# Reading a Nanobody Interface on a DUF503 Domain Protein

The target's only cysteine sits in a strand near the end of its chain, between an aspartate and a glutamate. Around it lies a mixed surface: isoleucine and valine from the same strand offer grease, while nearby helices contribute glutamates, an asparagine, a serine and an alanine. A binder here has to satisfy both oil and charge.

The target is a bacterial DUF503 domain-containing protein, and the sequence shown may be one domain of it. The binder is a nanobody, a single antibody domain that makes contact mostly through three loops, CDR1 to CDR3. Residues are numbered sequentially along each chain as shown.

Target sequence: MKLGTLRIVLQIPQSRSLKTKRQVVKSLKDKLKNRFNISVAEVDDNDLWQRATLGVAIVANEQVFIDQVLESVENYIASNPEVIIVDCEKAFY

Starting nanobody: QVQLVESGGGLVQPGGSLRLSCAASGFTIIDNYMYWVRQAPGKGPEWLSHMYRKAGIIKYTDSVKGRFTISRDNAKNTLYLQMNSLKPDDTAVYYCVALLRGIRGRLYWGQGTQVTVSS

Predicted structure:
């Protein structure tokens, strides 16, 4: 059993309120869960209007598979027009 | 040692153009996230555009979309910002910024180059 994690800090430059930030984050989390078999949550910066920190986790038998999924998640987030990745840390356990 | 050196700023009339350059050393720009960020006096930083790693994914904030173009020359390890149709509101210090993958949470900032748009 292998575990992989991805911690991504996002800037959300068009957000002008917590309500708008939360809508962007919820939409992104929903899209991620729909496309990938992962756990995703906002894990820091919950009260900031233009910044969110997402945690992603995946469990599988093969680290190579986990790495491929996390790379795809990172690329998918990078393609989202509403967010900018400003920190990205990946780990395997 | 990671270093980012911006150049190409200056004074320009409204409607004019400038091309900013950012020479990078100590890492390869194609493997990392590259950004242009500006900061006007008394304002917070505005993240203008980004270029994501080898896939070349490019994004712009709405205030510059259609007017500014981010590009890179991988052989010269240099990032560019072509700025067209400049407005007084574009007056700011412009920074080249890098996020290096595999280094925990560290952004590297250049020293910045001043752009002034005035009659």
């Amino acid at each position: 059993m292998k575990l992989g994690t991805l911690r991504i800090v996002l800037q959300i430059p068009q957000s002008r309120s917590l309500k708008t930030k939360r809508q962007v984050v919820k939409s992104l989390k929903d899209k991620l869960k729909n496309r990938f078999n992962i756990s995703v949550a906002e894990v820091d910066d919950n009260d900031l209007w233009q910044r969110a920190t997402l945690g992603v986790a995946i469990v599988a038998n093969e680290q190579v598979f986990i790495d491929q999924v996390l790379e795809s998640v990172e690329n998918y987030i990078a393609s989202n027009p509403e967010v900018i990745i400003v920190d990205c840390e990946k780990a395997f356990y | 040692q990671v270093q980012l050196v911006e150049s190409g700023g200056g004074l320009v009339q409204p409607g004019g153009s400038l091309r900013l350059s950012c020479a990078a050393s100590g890492f390869t720009i194609i493997d990392n996230y590259m950004y242009w960020v500006r900061q006007a006096p008394g304002k917070g930083p505005e993240w203008l555009s980004h270029m994501y790693r080898k896939a070349g994914i490019i994004k712009y904030t709405d205030s510059v979309k259609g007017r500014f173009t981010i590009s890179r020359d991988n052989a010269k390890n240099t990032l560019y910002l072509q700025m067209n149709s400049l407005k007084p509101d574009d007056t700011a210090v412009y920074y080249c910024v890098a996020l290096l993958r595999g280094i925990r949470g560290r952004l590297y900032w250049g020293q910045g180059t001043q752009v002034t748009v005035s009659s």

Everything here, structures and outcomes alike, is computed from a model's rating of the interface; nothing has been measured, and whether any of these designs really binds is unknown. The model cannot place the starting design on the target with confidence. Each mutant below is built from the best design so far and compared with it.

## 1. Tyr35Leu/Tyr52Glu

This mutant carries two replacements, Tyr35Leu in CDR1 and Tyr52Glu in CDR2, and it scores below the best design so far, which is still the starting nanobody. Both remove an aromatic ring; one leaves a greasy side chain, the other a negative charge. Neither the old residues nor the new ones have a trustworthy position on the target, so the contacts cannot explain the drop. The mutant is set aside and the starting nanobody stays.

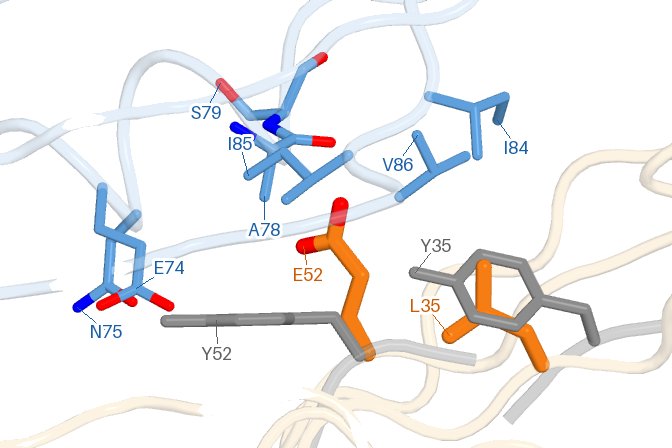
Close-up of Tyr35Leu and Tyr52Glu, with the old side chains gray, the new ones orange and target residues including Glu74, Asn75, Ala78 and Ile85 blue. In every panel, a dashed line is a polar contact in that particular model; the discussion ignores those that don't recur across predictions.

## 2. Arg53Gly/Lys59Met/Gly102Tyr/Ile103Asn

Four replacements arrive together: Arg53Gly and Lys59Met in CDR2, Gly102Tyr and Ile103Asn in CDR3. The mutant scores above the best design so far. A confident pose now appears, and in it binder Tyr102 does the most: it hydrogen-bonds to target Glu74, packs against Glu74, Cys88, Glu89 and Lys90, and pairs backbone to backbone with Cys88. Met59 rests on Ser79 and Pro81. Asn103 only grazes Cys88 and Glu89, and Gly53 has no steady contact. A large aromatic side chain with a polar group probably suits this mixed patch, but the four changes are not separated, so none can claim the gain. All four are carried forward.

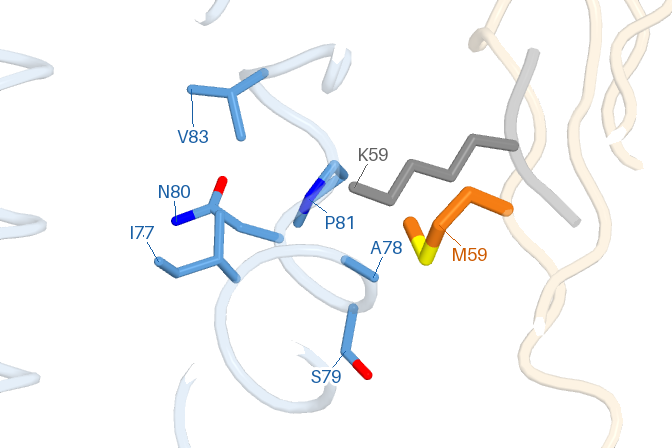
Close-up of Lys59Met, with target residues including Ala78, Ser79 and Pro81.

## 3. Tyr52Phe

Replacing Tyr52 with phenylalanine, in CDR2, gives a mutant that scores above the best design so far. The change removes only a hydroxyl group. Before it, binder Tyr52 packs on target Asn75; after it, Phe52 packs on Glu74 instead. Elsewhere, binder Arg101 gives up a salt bridge with Glu71. One modest contact is traded for another and a charged one is lost, so the contacts do not account for the improvement. Phe52 is carried forward.

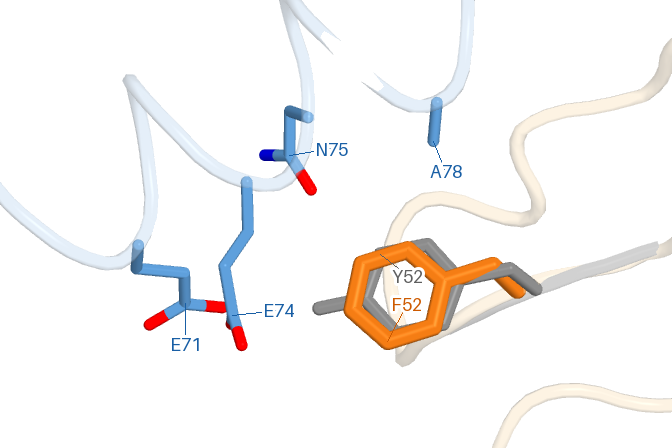
Close-up of Tyr52Phe, with target residues Glu71, Glu74, Asn75 and Ala78.

## 4. Arg101Val

Here Arg101, in CDR3, becomes valine, and the mutant scores far below the best design so far. The arginine forms a salt bridge with target Glu74, although it also lies near the like-charged Lys90. With valine in its place, the model no longer settles on a reliable pose. The likely reason is charge: valine cannot answer a glutamate as arginine does. Arg101 is kept.

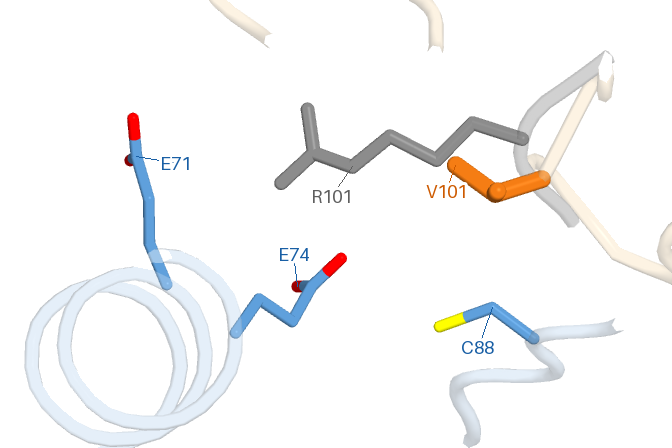
Close-up of Arg101Val, with target residues Glu71, Glu74 and Cys88.

## 5. Arg101Gly

The same CDR3 arginine is now replaced by glycine, and this mutant scores below the best design so far. The salt bridge with target Glu74 disappears, and Gly101 makes only a faint contact with Cys88. The neighbors shift too. Binder Tyr33 gains packing on Glu74, but Tyr102 loses its backbone pairing with Cys88 and its packing on Glu89, and the backbone of Arg104 loses a hydrogen bond to Glu89. Losing the positive charge again offers a plausible explanation. The mutant is not carried forward.

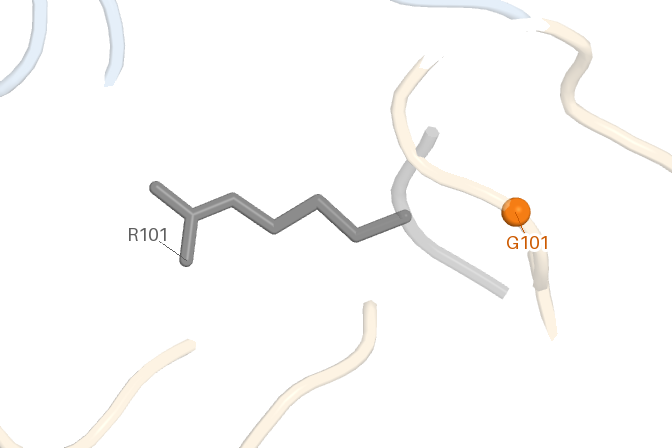
Close-up of Arg101Gly, with the old binder laid onto the new pose and no target residue drawn.

## 6. Ile57Tyr

In CDR2, Ile57 is replaced by tyrosine, and the mutant scores far below the best design so far. The isoleucine packs on Asn75, Ala78 and Ser79 of the target, a stretch of helix with small side chains. Once tyrosine takes over, no dependable pose remains to show where it goes. Tyrosine is both larger and more polar, and its size may be hard to fit where isoleucine sits. Ile57 stays.

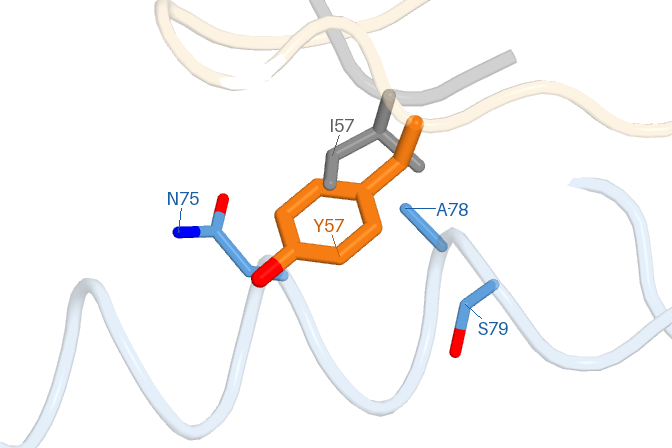
Close-up of Ile57Tyr, with target residues Asn75, Ala78 and Ser79.

## 7. Tyr102Arg

Tyr102, the CDR3 residue that arrived in the second mutant, is replaced by arginine. The result scores below the best design so far. The tyrosine's hydrogen bond to target Glu74, its packing on Glu74, Cys88, Glu89 and Lys90, and its backbone pairing with Cys88 all go, and Arg102 holds nothing steadily. The backbones of Arg104 and Gly105 also release Glu89, while binder Trp47 gains packing on Val86. The loss of a broad aromatic side chain is a reasonable explanation. Tyr102 is retained.

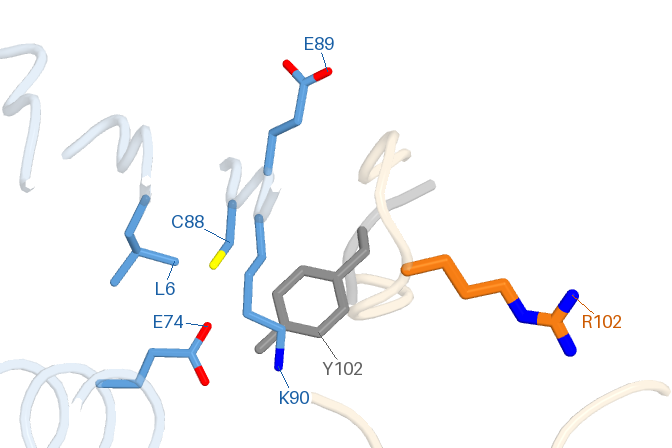
Close-up of Tyr102Arg, with target residues including Glu74, Cys88, Glu89 and Lys90.

## 8. Arg104Asn

Arg104, also in CDR3, becomes asparagine, and the mutant scores level with the best design so far. Before the change, the residue's backbone hydrogen-bonds to target Glu89; afterward, Asn104 has only light contact with Asp87 and Glu89. The arginine's side chain has no listed contact of its own, which may be why its removal costs so little. With no gain to justify it, the replacement is not carried forward.

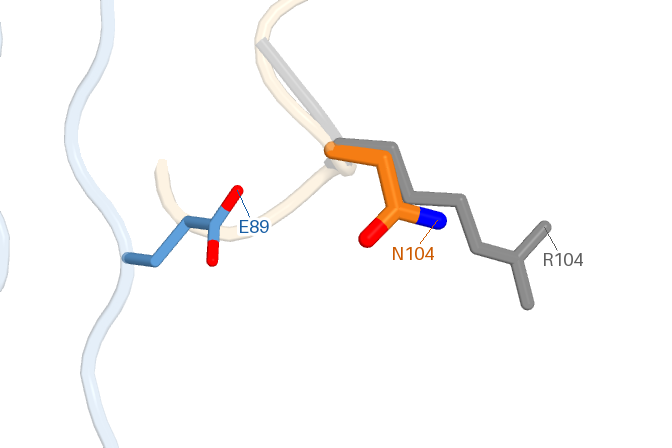
Close-up of Arg104Asn, with target residue Glu89.

## 9. Tyr33Ala/Arg104Asn

Arg104Asn returns, now joined by Tyr33Ala in CDR1, and the pair scores above the best design so far. Binder Tyr33 had a hydrogen bond to target Glu74 and packed on Ile85; Ala33 has no steady contact. Asn104 only brushes Asp87, and the backbone of Gly105 loses its hydrogen bond to Glu89. In return, binder Phe52 gains packing on Ala78 and Ile85. Since Arg104Asn alone is neutral, the gain points toward Tyr33Ala, perhaps because the smaller residue leaves Phe52 more room, though an effect of the two together is not excluded. Both are carried forward.

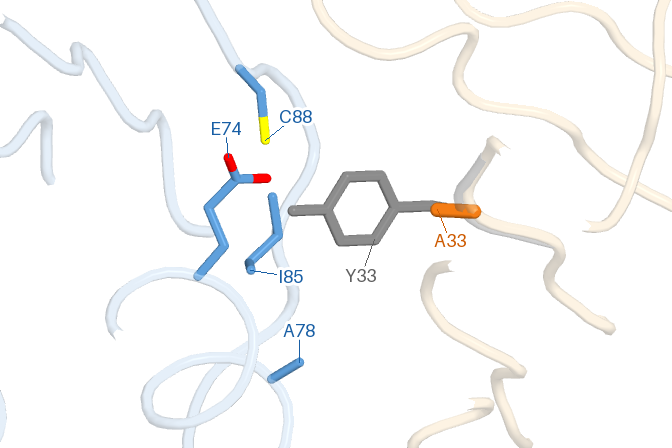
Close-up of Tyr33Ala, with target residues Glu74, Ala78, Ile85 and Cys88.

## 10. Arg101Met

Arg101 is tested again, this time as methionine, and the mutant scores far below the best design so far. In that design the arginine has salt bridges with both Glu71 and Glu74 of the target. Methionine is long and flexible but uncharged, and with it the model finds no pose it trusts. Length without charge does not seem to be enough here. Arg101 remains.

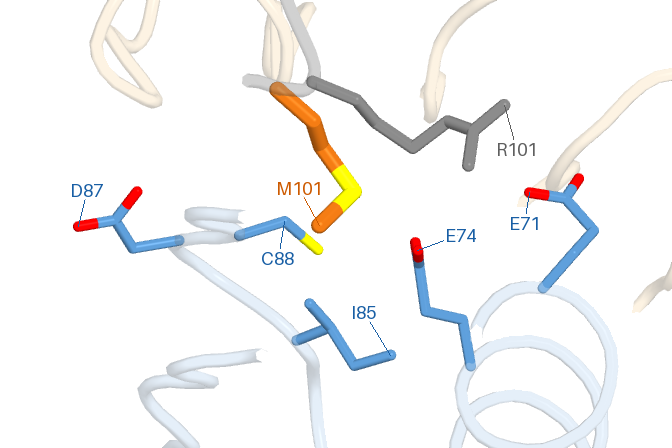
Close-up of Arg101Met, with the mutant laid onto the earlier design's pose and target residues including Glu71, Glu74 and Cys88.

## 11. Phe52Tyr

Position 52 in CDR2 changes from phenylalanine back to tyrosine, and the mutant scores above the best design so far. Both side chains pack on target Glu74, Ala78 and Ile85, but Tyr52 adds a hydrogen bond to Glu74. Binder Tyr102 also gains one to Glu71. The restored hydroxyl, a polar group beside a glutamate, probably helps. The opposite exchange scored higher in the third mutant, when residue 33 was still tyrosine, so the better choice at 52 appears to depend on its surroundings. Tyr52 is carried forward.

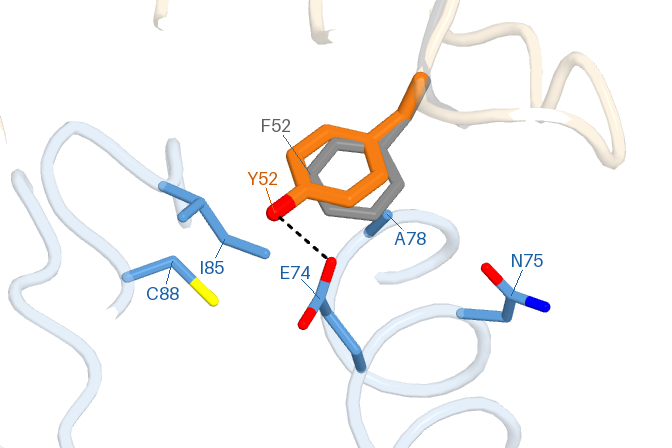
Close-up of Phe52Tyr, with target residues including Glu74, Asn75, Ala78 and Ile85.

## 12. Leu107Met

Leu107, late in CDR3, is replaced by methionine, and the mutant scores level with the best design so far. Leucine makes slight contact with target Val86, whereas methionine packs against it properly. Both side chains are greasy and similar in size, which fits the flat result. The best design so far keeps its leucine.

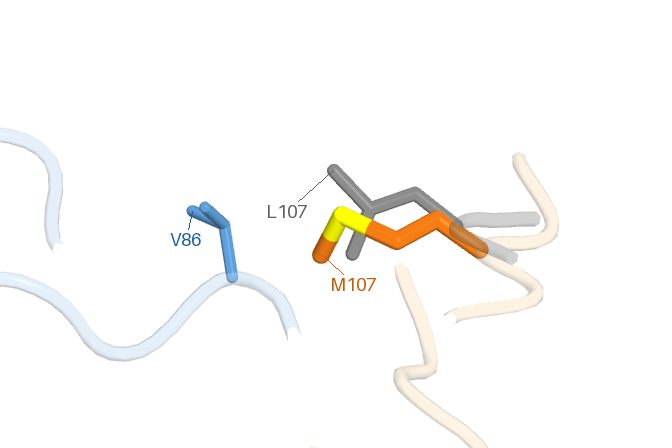
Close-up of Leu107Met, with target residue Val86.

## 13. His50Ile/Tyr52Leu/Met59Val/Tyr102Asn

Three CDR2 replacements, His50Ile, Tyr52Leu and Met59Val, join Tyr102Asn in CDR3. The mutant scores far below the best design so far. Much is at stake: the His50 side chain hydrogen-bonds to the backbone of target Ala78, Tyr52 and Tyr102 both engage Glu74, and Met59 packs on Pro81. None of the four new residues has a reliable position. Losing two aromatic side chains at once may weigh heavily, but the combination cannot show which change does the damage. None is kept.

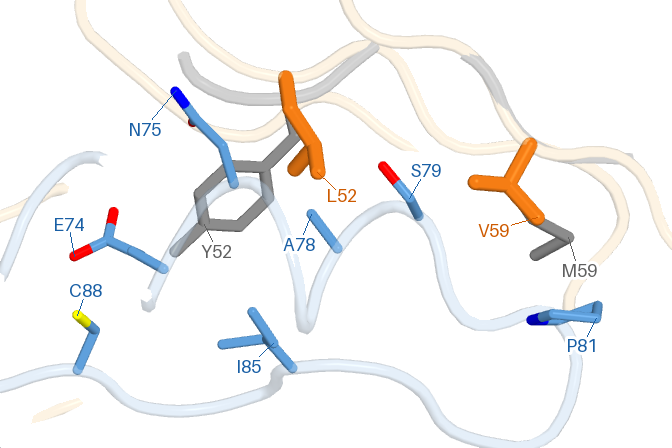
Close-up of Tyr52Leu and Met59Val, with the mutant laid onto the earlier design's pose and target residues including Glu74, Ala78, Pro81 and Ile85.

## 14. Met59Leu/Arg101Asn/Tyr102Asp/Gly105Arg

This mutant combines Met59Leu in CDR2 with Arg101Asn, Tyr102Asp and Gly105Arg in CDR3, and it scores far below the best design so far. Leu59 packs on target Ser79 where Met59 packed on Pro81. The CDR3 changes leave no steady contact: Arg101's salt bridges to Glu71 and Glu74, Tyr102's whole set of contacts, and the hydrogen bond from Gly105's backbone to Asp87 all vanish. Removing a positive charge and adding a negative one near glutamates is a likely problem, though the four effects stay entangled. The mutant is dropped.

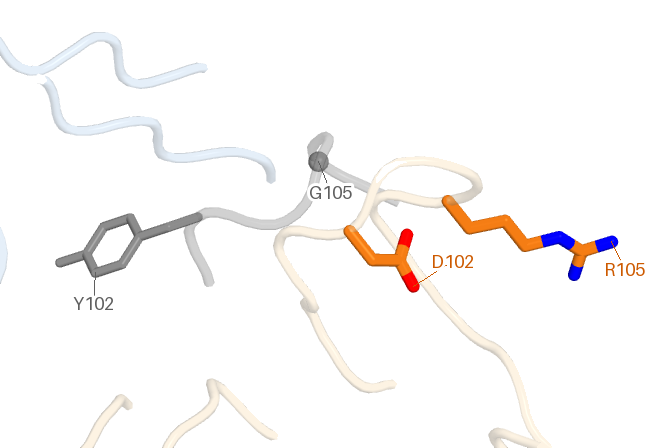
Close-up of Tyr102Asp and Gly105Arg, with the old binder laid onto the new pose and no target residue drawn.

## 15. Tyr52Val

Tyr52 alone is replaced by valine, and the mutant scores far below the best design so far. The tyrosine's hydrogen bond to target Glu74 and its packing on Glu74, Ala78 and Ile85 have no visible successor, because the pose itself is no longer dependable. Valine is greasy but small and lacks a ring, so it probably cannot cover the same surface. Tyr52 stays.

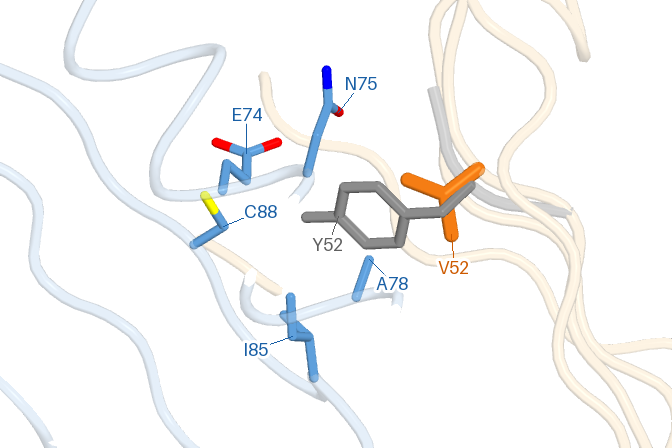
Close-up of Tyr52Val, with the mutant laid onto the earlier design's pose and target residues including Glu74, Ala78 and Ile85.

## 16. Leu99Tyr

Leu99, at the start of CDR3, becomes tyrosine, and the mutant scores far below the best design so far. The leucine packs on Ile85, Val86 and Asp87 of the target. Tyr99 packs on Asp87 and Cys88 instead, and its side chain hydrogen-bonds to the backbone of Cys88. Meanwhile binder Tyr102 loses its hydrogen bond to Glu71 and its backbone pairing with Cys88. The new polar contact does not make up for what goes, perhaps because the bulkier residue disturbs its neighbor. Leu99 is kept.

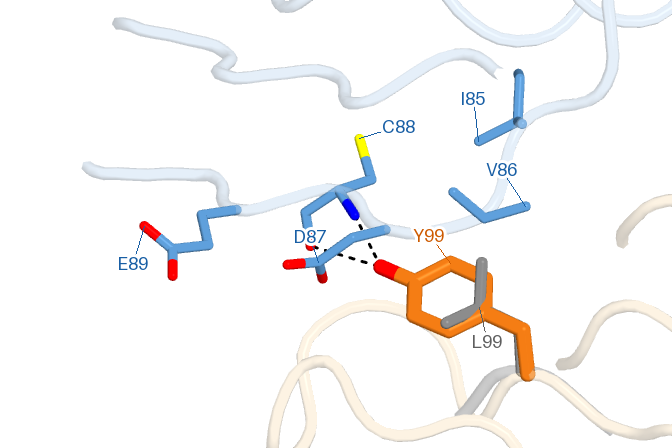
Close-up of Leu99Tyr, with target residues including Ile85, Val86, Asp87 and Cys88.

## 17. Leu99Asn

Asparagine now takes the place of Leu99, and this mutant also scores far below the best design so far. Its side chain hydrogen-bonds to the backbone of target Val86, but the packing on Ile85, Val86 and Asp87 is gone, as is Tyr102's hydrogen bond to Glu71. A polar side chain is probably a poor substitute for leucine against isoleucine and valine. The replacement is not carried forward.

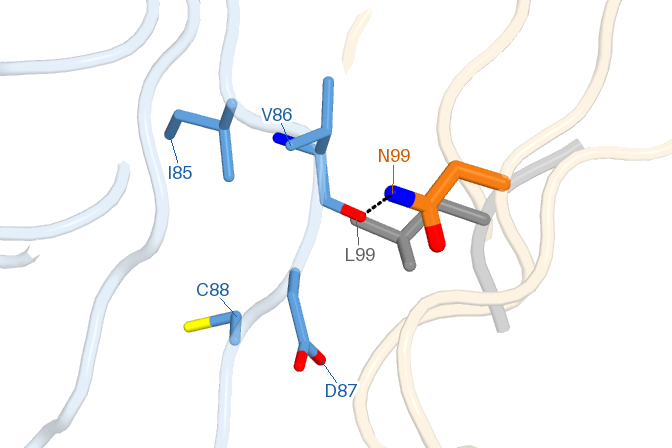
Close-up of Leu99Asn, with target residues Ile85, Val86, Asp87 and Cys88.

## The overall best design

The overall best is the mutant made by Phe52Tyr. Relative to the starting nanobody it carries Tyr33Ala, Arg53Gly, Lys59Met, Gly102Tyr, Ile103Asn and Arg104Asn, with position 52 back to its original tyrosine. It scores far above the start, and its predicted pose is a confident one.

Overall best nanobody: QVQLVESGGGLVQPGGSLRLSCAASGFTIIDNAMYWVRQAPGKGPEWLSHMYGKAGIIMYTDSVKGRFTISRDNAKNTLYLQMNSLKPDDTAVYYCVALLRYNNGRLYWGQGTQVTVSS

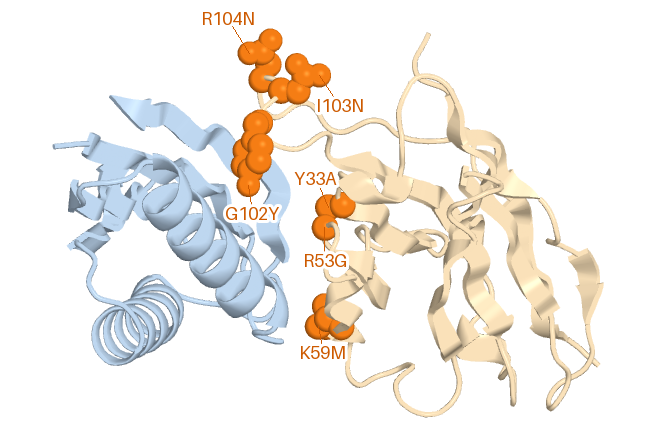
The whole final complex, with the target pale blue, the binder pale orange and the side chains that differ from the start shown as orange spheres.

## What this target wants from a binder

The predictions favor a positive charge facing Glu71 and Glu74. Arginine at 101 supplies it, and glycine, valine and methionine each score lower there; asparagine does too, but only in company. Beside it, they favor tyrosine at 102, which reaches Glu71, Glu74, Cys88, Glu89 and Lys90. Arginine fails to replace it, and asparagine and aspartate appear only in losing combinations.

At 52 an aromatic side chain is favored: tyrosine when residue 33 is alanine, phenylalanine when 33 is tyrosine. Valine scores far lower, while leucine and glutamate are tested only alongside other changes. Greasy residues suit two further places, Leu99 against Ile85 and Val86, and Ile57 against Asn75, Ala78 and Ser79. Tyrosine does badly at both, and asparagine does badly at 99.

Other positions are less settled. Methionine at 59 packs on Pro81, but its value is never isolated. Tyr35, Trp47, His50 and Gly105 also touch the target in the final model, yet none is tested alone. Positions 104 and 107 tolerate the single changes tried. What the predictions advise against is giving up the charge at 101, the aromatic rings at 52 and 102, or the greasy contacts at 57 and 99, even when a new hydrogen bond is offered in exchange, as at 99.